# Shaping a nanobody against a mycobacterial thioesterase

The target is a thioesterase from Mycobacterium ahvazicum, or possibly one domain of that enzyme.

Target sequence: MNVVHYLDFGSDAADALVRRIGVDETYRAKRRLGLFTAEHHLRYYSELIKDDTVDVYARVLQRSAKVVHLMSFTVDRHRQRLSGTLEIVLVHVDLVRRRPEAIPADIAAGLDEHIGSSSRLGWVAPICGAMGVRP

The site had two main parts. A helical stretch near the target's N-terminus presented hydrophobic residues such as Val4, Leu7 and Ala14 alongside the acidic Asp8, Asp12 and Asp15. Next to it lay strands carrying Leu35, Phe36, Thr37, His40, Ile88 and Leu90. The binder was a nanobody of 118 residues, numbered here sequentially rather than by an antibody scheme.

Starting nanobody: QVKLEESGGGLVQAGGSLRLSCAASGRTFKFSFLGWFRQTPGKERELVAAIIESLGMIHYADSVKGRFTISRDNAKSTVYLQMNSLKPEDTAVYYCAARRRGKRDLYWGPGTQVTVSS

Predicted complex (target, then binder):
Amino acid sequence: MNVVHYLDFGSDAADALVRRIGVDETYRAKRRLGLFTAEHHLRYYSELIKDDTVDVYARVLQRSAKVVHLMSFTVDRHRQRLSGTLEIVLVHVDLVRRRPEAIPADIAAGLDEHIGSSSRLGWVAPICGAMGVRP
Amino acid sequence: QVKLEESGGGLVQAGGSLRLSCAASGRTFKFSFLGWFRQTPGKERELVAAIIESLGMIHYADSVKGRFTISRDNAKSTVYLQMNSLKPEDTAVYYCAARRRGKRDLYWGPGTQVTVSS
């Protein structure tokens, strides 16, 4: 597994998360708003074996009026071990004016609800405890 | 089947610029990944720059940030690499690569030589 897969899988998981919150094709088409990657940072901790199956999770870490901070986690399914992370900063943009625009209240509420969760599907169940554990 | 073909390589003096092009042909132009790798003799290919379709993400290797710019012309099915402030260390064979959404394997071009003289 090479860096392309970490970037691709991590970004796809983040995209799936923001789509579940409501930033999808309809949002872009009807409201003419969207999310763009402003920064990303990839880290990987171990090589993935070529035939290994991975699980990829995404979390909203925080947000501001115009910015969403996400992290995707790539986990070796067999060993239940974190193999890489992709940290993503997204800017909310008006697609017509092509400039940053405040996140609408409905999307902001969905992001905030997701930030308040201490667990994502399957992540807290591993004994790691470092990510998503919190107060 | 997808075919990728690079062009724009050549000899340039340090501090100069080159623009590489990668033309894609075939049945599909819906890629999740489009990018440039480079390879020097005796070393493995390294990722230089990539466009990842999701969330409009663009990635650069640390060694080229601020000097190289990747871009895409969807109408022409072409990916570009603008290489500025070239250094002798940038001398390599440059390969265009692409991956279809949902597939594991990369499609590769045959490569184009870039040589930066001091």
């Amino acid at each position: 597994m090479n860096v392309v897969h970490y970037l691709d899988f991590g970004s796809d998981a983040a995209d799936a998360l923001v789509r579940r919150i409501g930033v999808d094709e309809t949002y872009r088409a009807k409201r003419r708003l969207g999310l763009f990657t402003a920064e990303h940072h990839l880290r990987y901790y171990s090589e993935l074996i070529k035939d290994d199956t991975v699980d990829v999770y995404a979390r909203v870490l925080q947000r501001s009026a115009k910015v969403v901070h996400l992290m995707s986690f790539t986990v070796d399914r067999h060993r239940q071990r974190l193999s890489g992370t992709l940290e993503i900063v997204l800017v909310h943009v008006d697609l017509v004016r092509r400039r940053p625009e405040a996140i609408p209240a409905d999307i902001a509420a969905g992001l905030d609800e997701h930030i308040g969760s201490s667990s994502r599907l399957g992540w807290v169940a591993p004994i790691c405890g470092a990510m998503g554990v919190r107060p | 089947q997808v075919k990728l073909e690079e062009s724009g390589g050549g000899l340039v003096q340090a501090g100069g610029s080159l623009r590489l092009s990668c033309a894609a042909s075939g049945r599909t132009f819906k890629f999740s990944f489009l990018g440039w790798f480079r390879q020097t003799p005796g070393k493995e290919r390294e990722l230089v720059a990539a466009i990842i379709e999701s969330l409009g993400m663009i990635h650069y290797a640390d060694s080229v940030k601020g000097r190289f710019t990747i871009s895409r012309d969807n109408a022409k099915s072409t990916v570009y690499l603008q290489m500025n402030s070239l250094k002798p260390e940038d001398t390599a064979v440059y390969y265009c690569a692409a991956r279809r959404r949902g597939k594991r394997d990369l499609y590769w071009g045959p490569g184009t030589q870039v040589t930066v003289s001091s």

All structures, and all verdicts on whether binding grew, shrank or held steady, came from computation rather than experiment. Each trial mutated the baseline, meaning the best design so far, and was compared with it.

## CDR1 and CDR3 along the helical face

In the first trial, S32K raised predicted affinity. The nanobody's Ser32, in CDR1, had made a hydrogen bond to the target's Asp8, whereas Lys32 formed a salt bridge with Asp12. Lysine is long, flexible and positively charged, so it probably suited this acidic surface better than a short, neutral serine. The mutation joined the baseline.

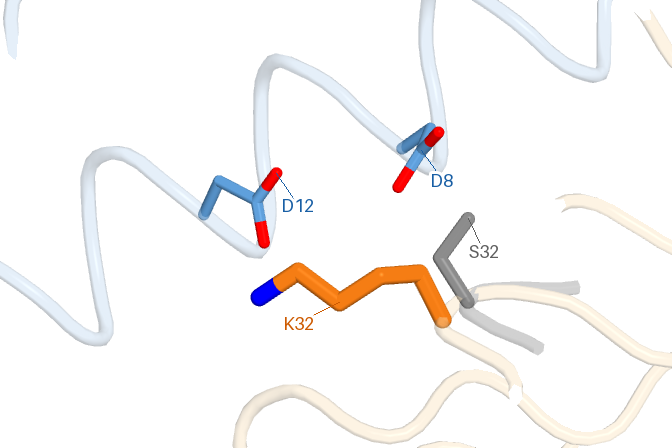
S32K beside the target's Asp8 and Asp12, with the old side chain in gray, the new one in orange and target residues in blue. In every panel, a dashed line is a polar contact in that particular model; the text follows the consensus of the predictions, so the two can differ.

L106R, in CDR3, was predicted to boost binding further. Leu106 had made no lasting contact with the target, but Arg106 lay against Val4 and formed a salt bridge with Asp8. Nearby, the nanobody's Lys32 gained hydrogen bonds to the target's Ser11 and the backbone of Asp8, while its Ser54 lost touch with Ser11 and Asp12, and its Leu47 with Val3. The likeliest source of the gain was that an idle position now supplied a charge complementary to the helix. Arg106 was carried forward.

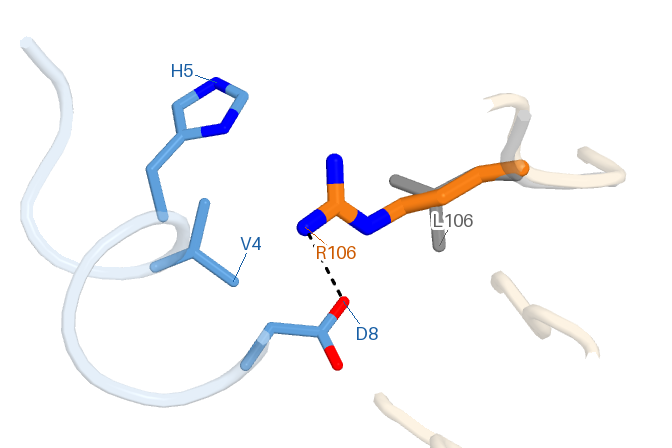
L106R with the target's Val4, His5 and Asp8, the old binder superimposed on the new pose.

## CDR2 at the strands, and the neighbouring loops

With F33N+M57L, the modelled interface improved. In CDR1, Phe33 had rested on the target's Val4 and Asp8, and the smaller Asn33 only grazed Asp12. In CDR2, Leu57 sat against the target's Thr37, His40 and Ile88, just as Met57 had.

Other contacts rearranged. The nanobody's Gly56 gained a backbone-to-backbone hydrogen bond with Thr37, its Leu55 met Ala14, and its Arg101 met Asp15, while Lys32 gave up its bonds to Asp8 and Ser11. CDR2 may have settled more snugly against the strand, but neither mutation could be credited alone. Both entered the baseline.

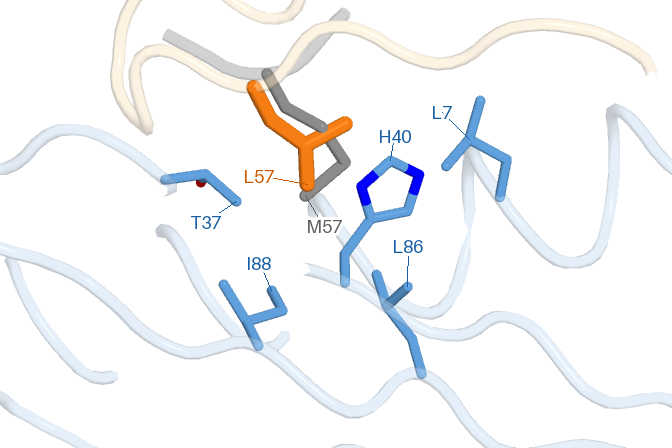
M57L among the target's Leu7, Thr37, His40, Leu86 and Ile88.

I58T left predicted affinity about the same. Ile58, in CDR2, only brushed the target's His40, and threonine did likewise. With so little contact, a change from hydrophobic to polar apparently mattered little. The baseline kept isoleucine.

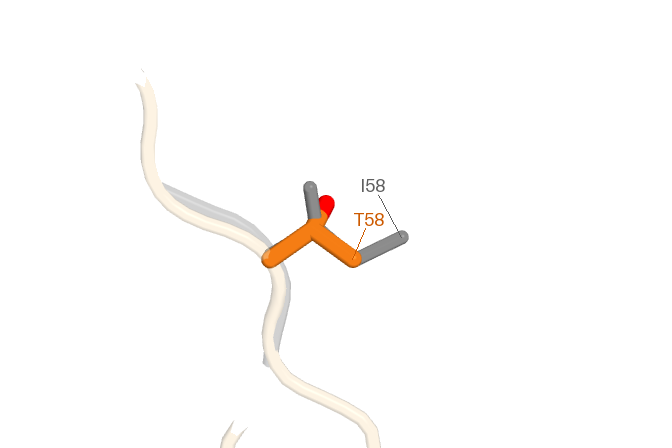
I58T, with no target residue near enough to be drawn.

Computed binding went down sharply with G56S+R106A. Ser56 leaned on the target's Phe36 but lacked the backbone hydrogen bond that glycine had made with Thr37. Ala106 had no steady contact, so the salt bridge from that position to Asp8 disappeared. In CDR3, Arg101 also left the target's Asp15 and Gly102 lost its backbone hydrogen bond to Asp12. A new hydrogen bond from the nanobody's Asn33 to Asp8 evidently did not compensate. Either mutation could have contributed, and neither was kept.

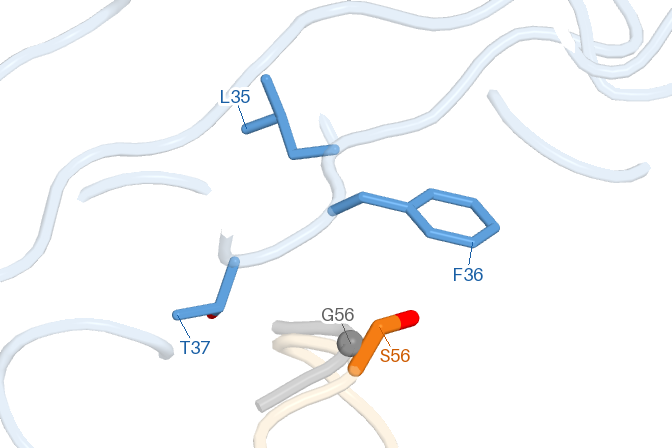
G56S next to the target's Leu35, Phe36 and Thr37.

For G56I+R99H, predicted affinity was far lower than the baseline's. Ile56 likewise traded the backbone bond to the target's Thr37 for contact with Phe36. In CDR3, Arg99 had lain against Asp8 and formed salt bridges with both Asp8 and Asp12, whereas His99 hardly reached Asp8. Histidine is shorter than arginine and mostly uncharged at neutral pH, making it a poor substitute between acidic groups. That was a plausible cause, although the paired mutation and several shifted CDR2 contacts prevented a firm assignment. The pair was discarded.

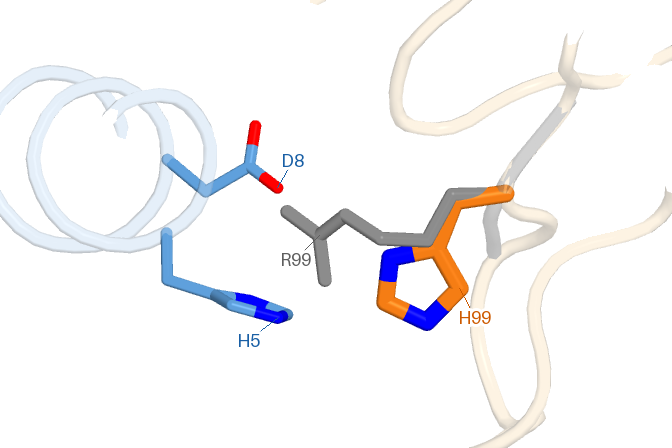
R99H with the target's His5 and Asp8, the old binder superimposed on the new pose.

I58V made no appreciable difference to computed binding. Valine, like isoleucine and threonine before it, made only glancing contact with the target's His40. This supported the view that the side chain at position 58 lay at the margin of the interface. The baseline was unchanged.

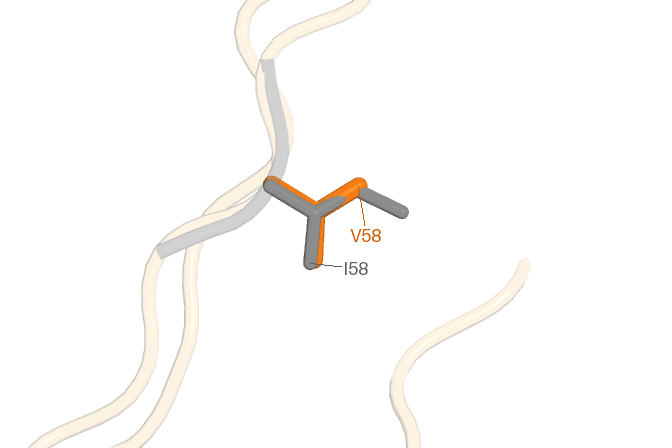
I58V, shown without target residues because none lies close enough.

L55F+I58W was predicted to diminish binding. Leu55, in CDR2, had nestled against the target's Ser11 and Ala14 while its backbone hydrogen-bonded to Thr37. Phe55 kept those backbone bonds and spread over Ala14, Asp15, Val18, Ile88 and Leu90. Trp58 still scarcely touched His40.

The ring's wider reach coincided with losses around it: the nanobody's Gly56 no longer bonded to Thr37, Leu57 left Ile88, and Ile52 left Ser11. A bulky residue may have nudged the loop out of place, though the tryptophan could not be excluded as a cause. Neither mutation was retained.

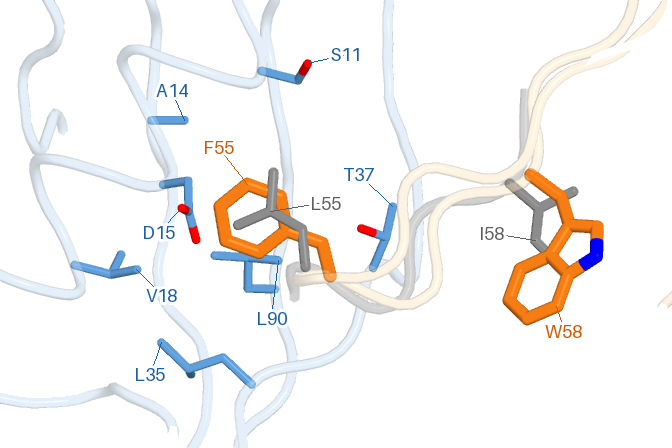
L55F+I58W with the target's Ser11, Ala14, Asp15, Val18, Leu35, Thr37 and Leu90.

On its own, G56H left the modelled interface about as good as before. His56 rested on the target's Phe36, while the backbone bond from position 56 to Thr37 and the contact of the nanobody's Leu55 with Ala14 were lost. Since this exchange was tolerated, the steep declines in the earlier pairs involving position 56 may have owed more to the missing arginines. Glycine stayed in the baseline.

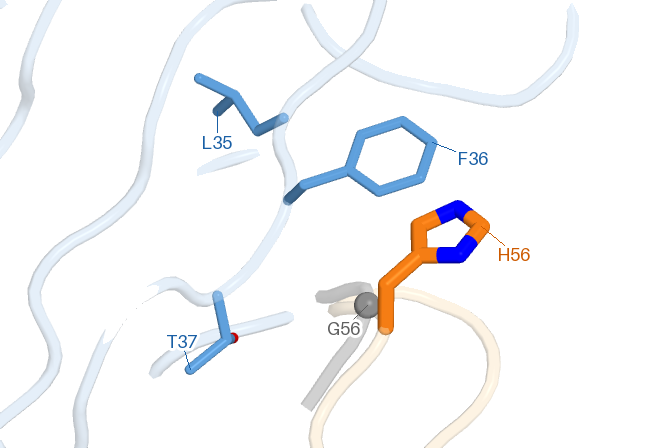
G56H beside the target's Leu35, Phe36 and Thr37.

## Across the site, from CDR3 to CDR2

Predicted affinity fell with R106V. Valine made no stable contact, the salt bridge to the target's Asp8 was gone, and the nanobody shifted its pose. Its framework residue Phe37 moved from the target's Val4 to Met1, while Ile52 parted from Ser11 and Ser54 from Asp15. New bonds from Lys32 to Asp12 and from Asn33 to Asp8 did not make up the difference. This single mutation, together with L106R, suggested that arginine helped hold the nanobody on the helix in a way that aliphatic residues could not. Arg106 remained.

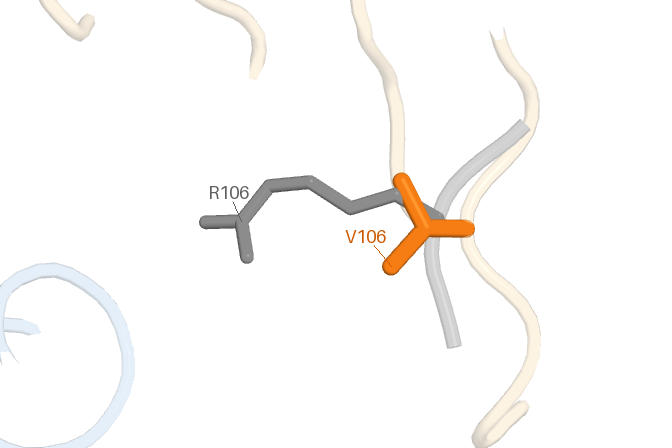
R106V, with the old binder superimposed on the new pose and no target residue close enough to be drawn.

The modelled interface deteriorated with L55H+L57M. His55 preserved the backbone bonds to the target's Thr37, hydrogen-bonded to Asp15 and the backbone of Leu35, and touched Val18, Leu35 and Leu90. Met57, a return to the starting residue, added Leu86 to the partners that leucine had.

However, the nanobody's Gly56 again lost its bond to Thr37, and its Lys32 gained a salt bridge with Glu25 at the price of approaching the like-charged Arg19. As with phenylalanine, a ring at position 55 may have fitted the loop less well than leucine, but the methionine's share was unresolved. The baseline took neither mutation.

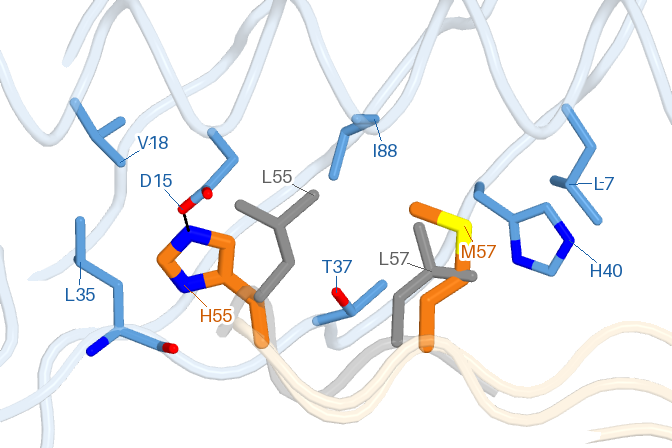
L55H+L57M among the target's Leu7, Asp15, Val18, Leu35, Thr37, His40 and Ile88.

## The rim of the interface

H59F held computed binding roughly level. His59, in CDR2, had lain against the target's Leu7 and hydrogen-bonded to His40. Phenylalanine could not make that bond, but it kept Leu7 and added Val3. The extra hydrophobic contact may have offset the lost polar one. Histidine was kept.

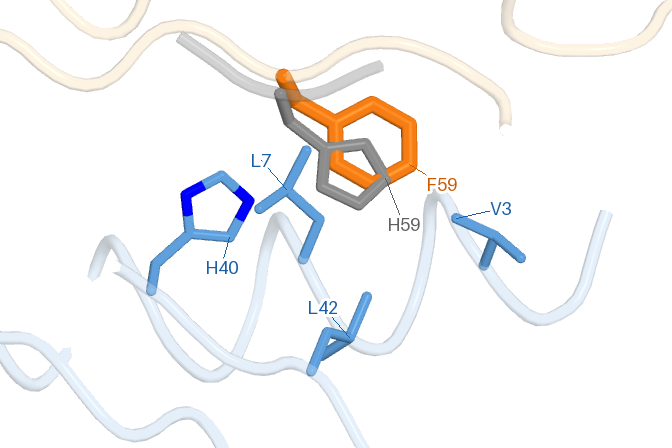
H59F with the target's Val3, Leu7, His40 and Leu42.

After R104I, predicted affinity was essentially unchanged. Arg104, in CDR3, had leaned on the target's Phe9, and Ile104 only skimmed His5. Unlike the arginines at positions 99 and 106, this one had no salt bridge in the baseline, which probably explained why its charge was dispensable. The mutation was not adopted.

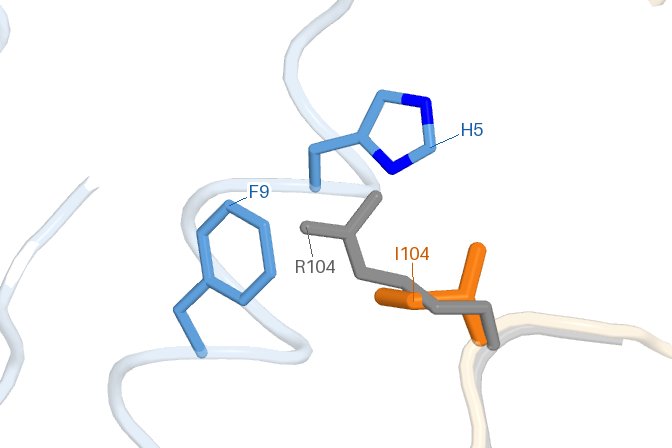
R104I near the target's His5 and Phe9.

S54Q neither raised nor lowered computed binding to any clear degree. Ser54, in CDR2, had hydrogen-bonded to the target's Asp15, and the longer glutamine simply rested against the same residue. That particular hydrogen bond therefore seemed replaceable. The baseline retained serine.

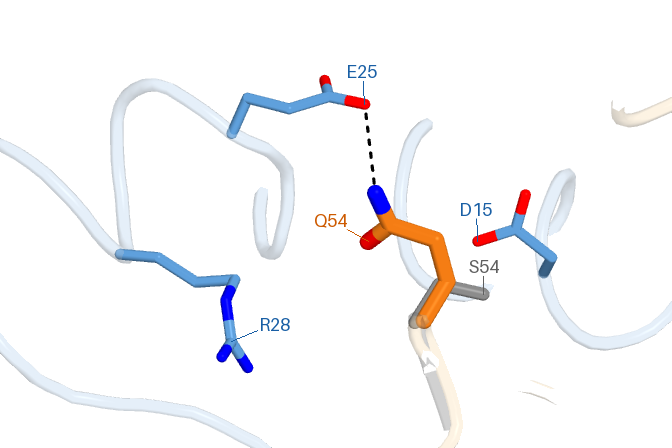
S54Q with the target's Asp15, Glu25 and Arg28.

With G56T, predicted affinity stayed about where it was. Thr56 kept the backbone bond to the target's Thr37, touched Phe36 and added a hydrogen bond to the backbone of Leu35. These added contacts brought no clear gain, and the contacts alone did not explain why. Gly56 was left in place.

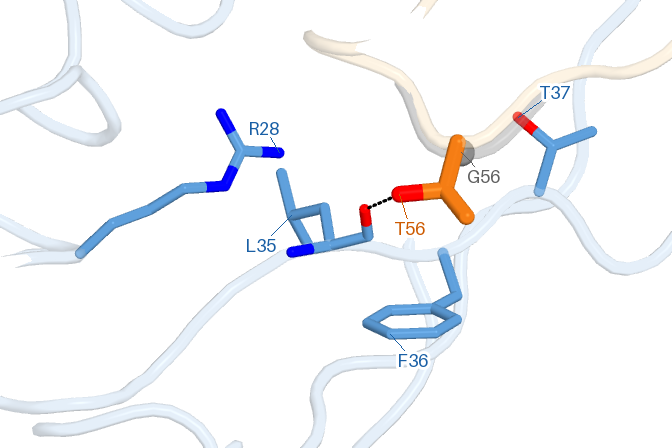
G56T beside the target's Arg28, Leu35, Phe36 and Thr37.

## What the target asks of a binder

The best design carried S32K+F33N+M57L+L106R. Its predicted affinity was far higher than that of the starting nanobody, and its interface was modelled with confidence.

Final nanobody: QVKLEESGGGLVQAGGSLRLSCAASGRTFKFKNLGWFRQTPGKERELVAAIIESLGLIHYADSVKGRFTISRDNAKSTVYLQMNSLKPEDTAVYYCAARRRGKRDRYWGPGTQVTVSS

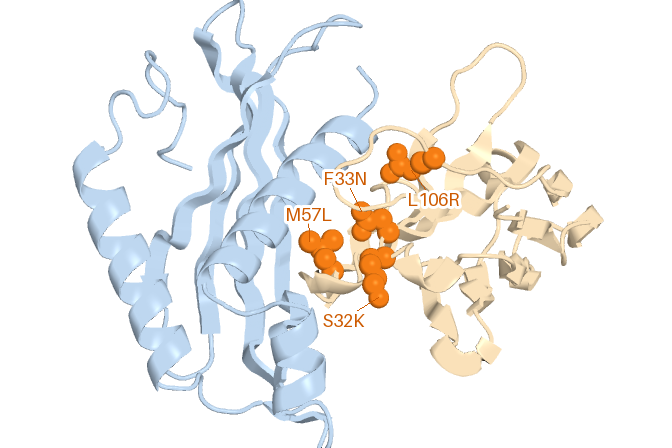
The whole final complex, with the target in pale blue, the nanobody in pale orange and the side chains that differ from the start as orange spheres.

Along the acidic helix, the predictions favored long, positively charged side chains. The nanobody's Arg106 paired with the target's Asp8, Arg99 with Asp8 and Asp12, and Arg101 with Asp15, although Arg101 also lay near the like-charged Arg19. The evidence was firmest at position 106, which was tested alone. Lys32 helped when introduced but had no steady contact in the final model.

Toward the strands, the predictions favored a CDR2 whose backbone bonded to the target's Thr37, with leucine at position 55 against Ser11 and Ala14 and leucine at position 57 against Thr37, His40 and Ile88. Support for both leucines came only from paired mutations. Hydrophobic contacts that were never mutated completed the interface, with the nanobody's Phe37 and Leu47 on the target's Val4 and its Ile52 on Leu7.

Positions 54, 56, 58, 59 and 104 tolerated the single mutations tried, without clear benefit. The predictions argued against removing an arginine that paired with Asp8 and, more tentatively, against placing a ring at position 55, where broader contact came with a disturbed CDR2.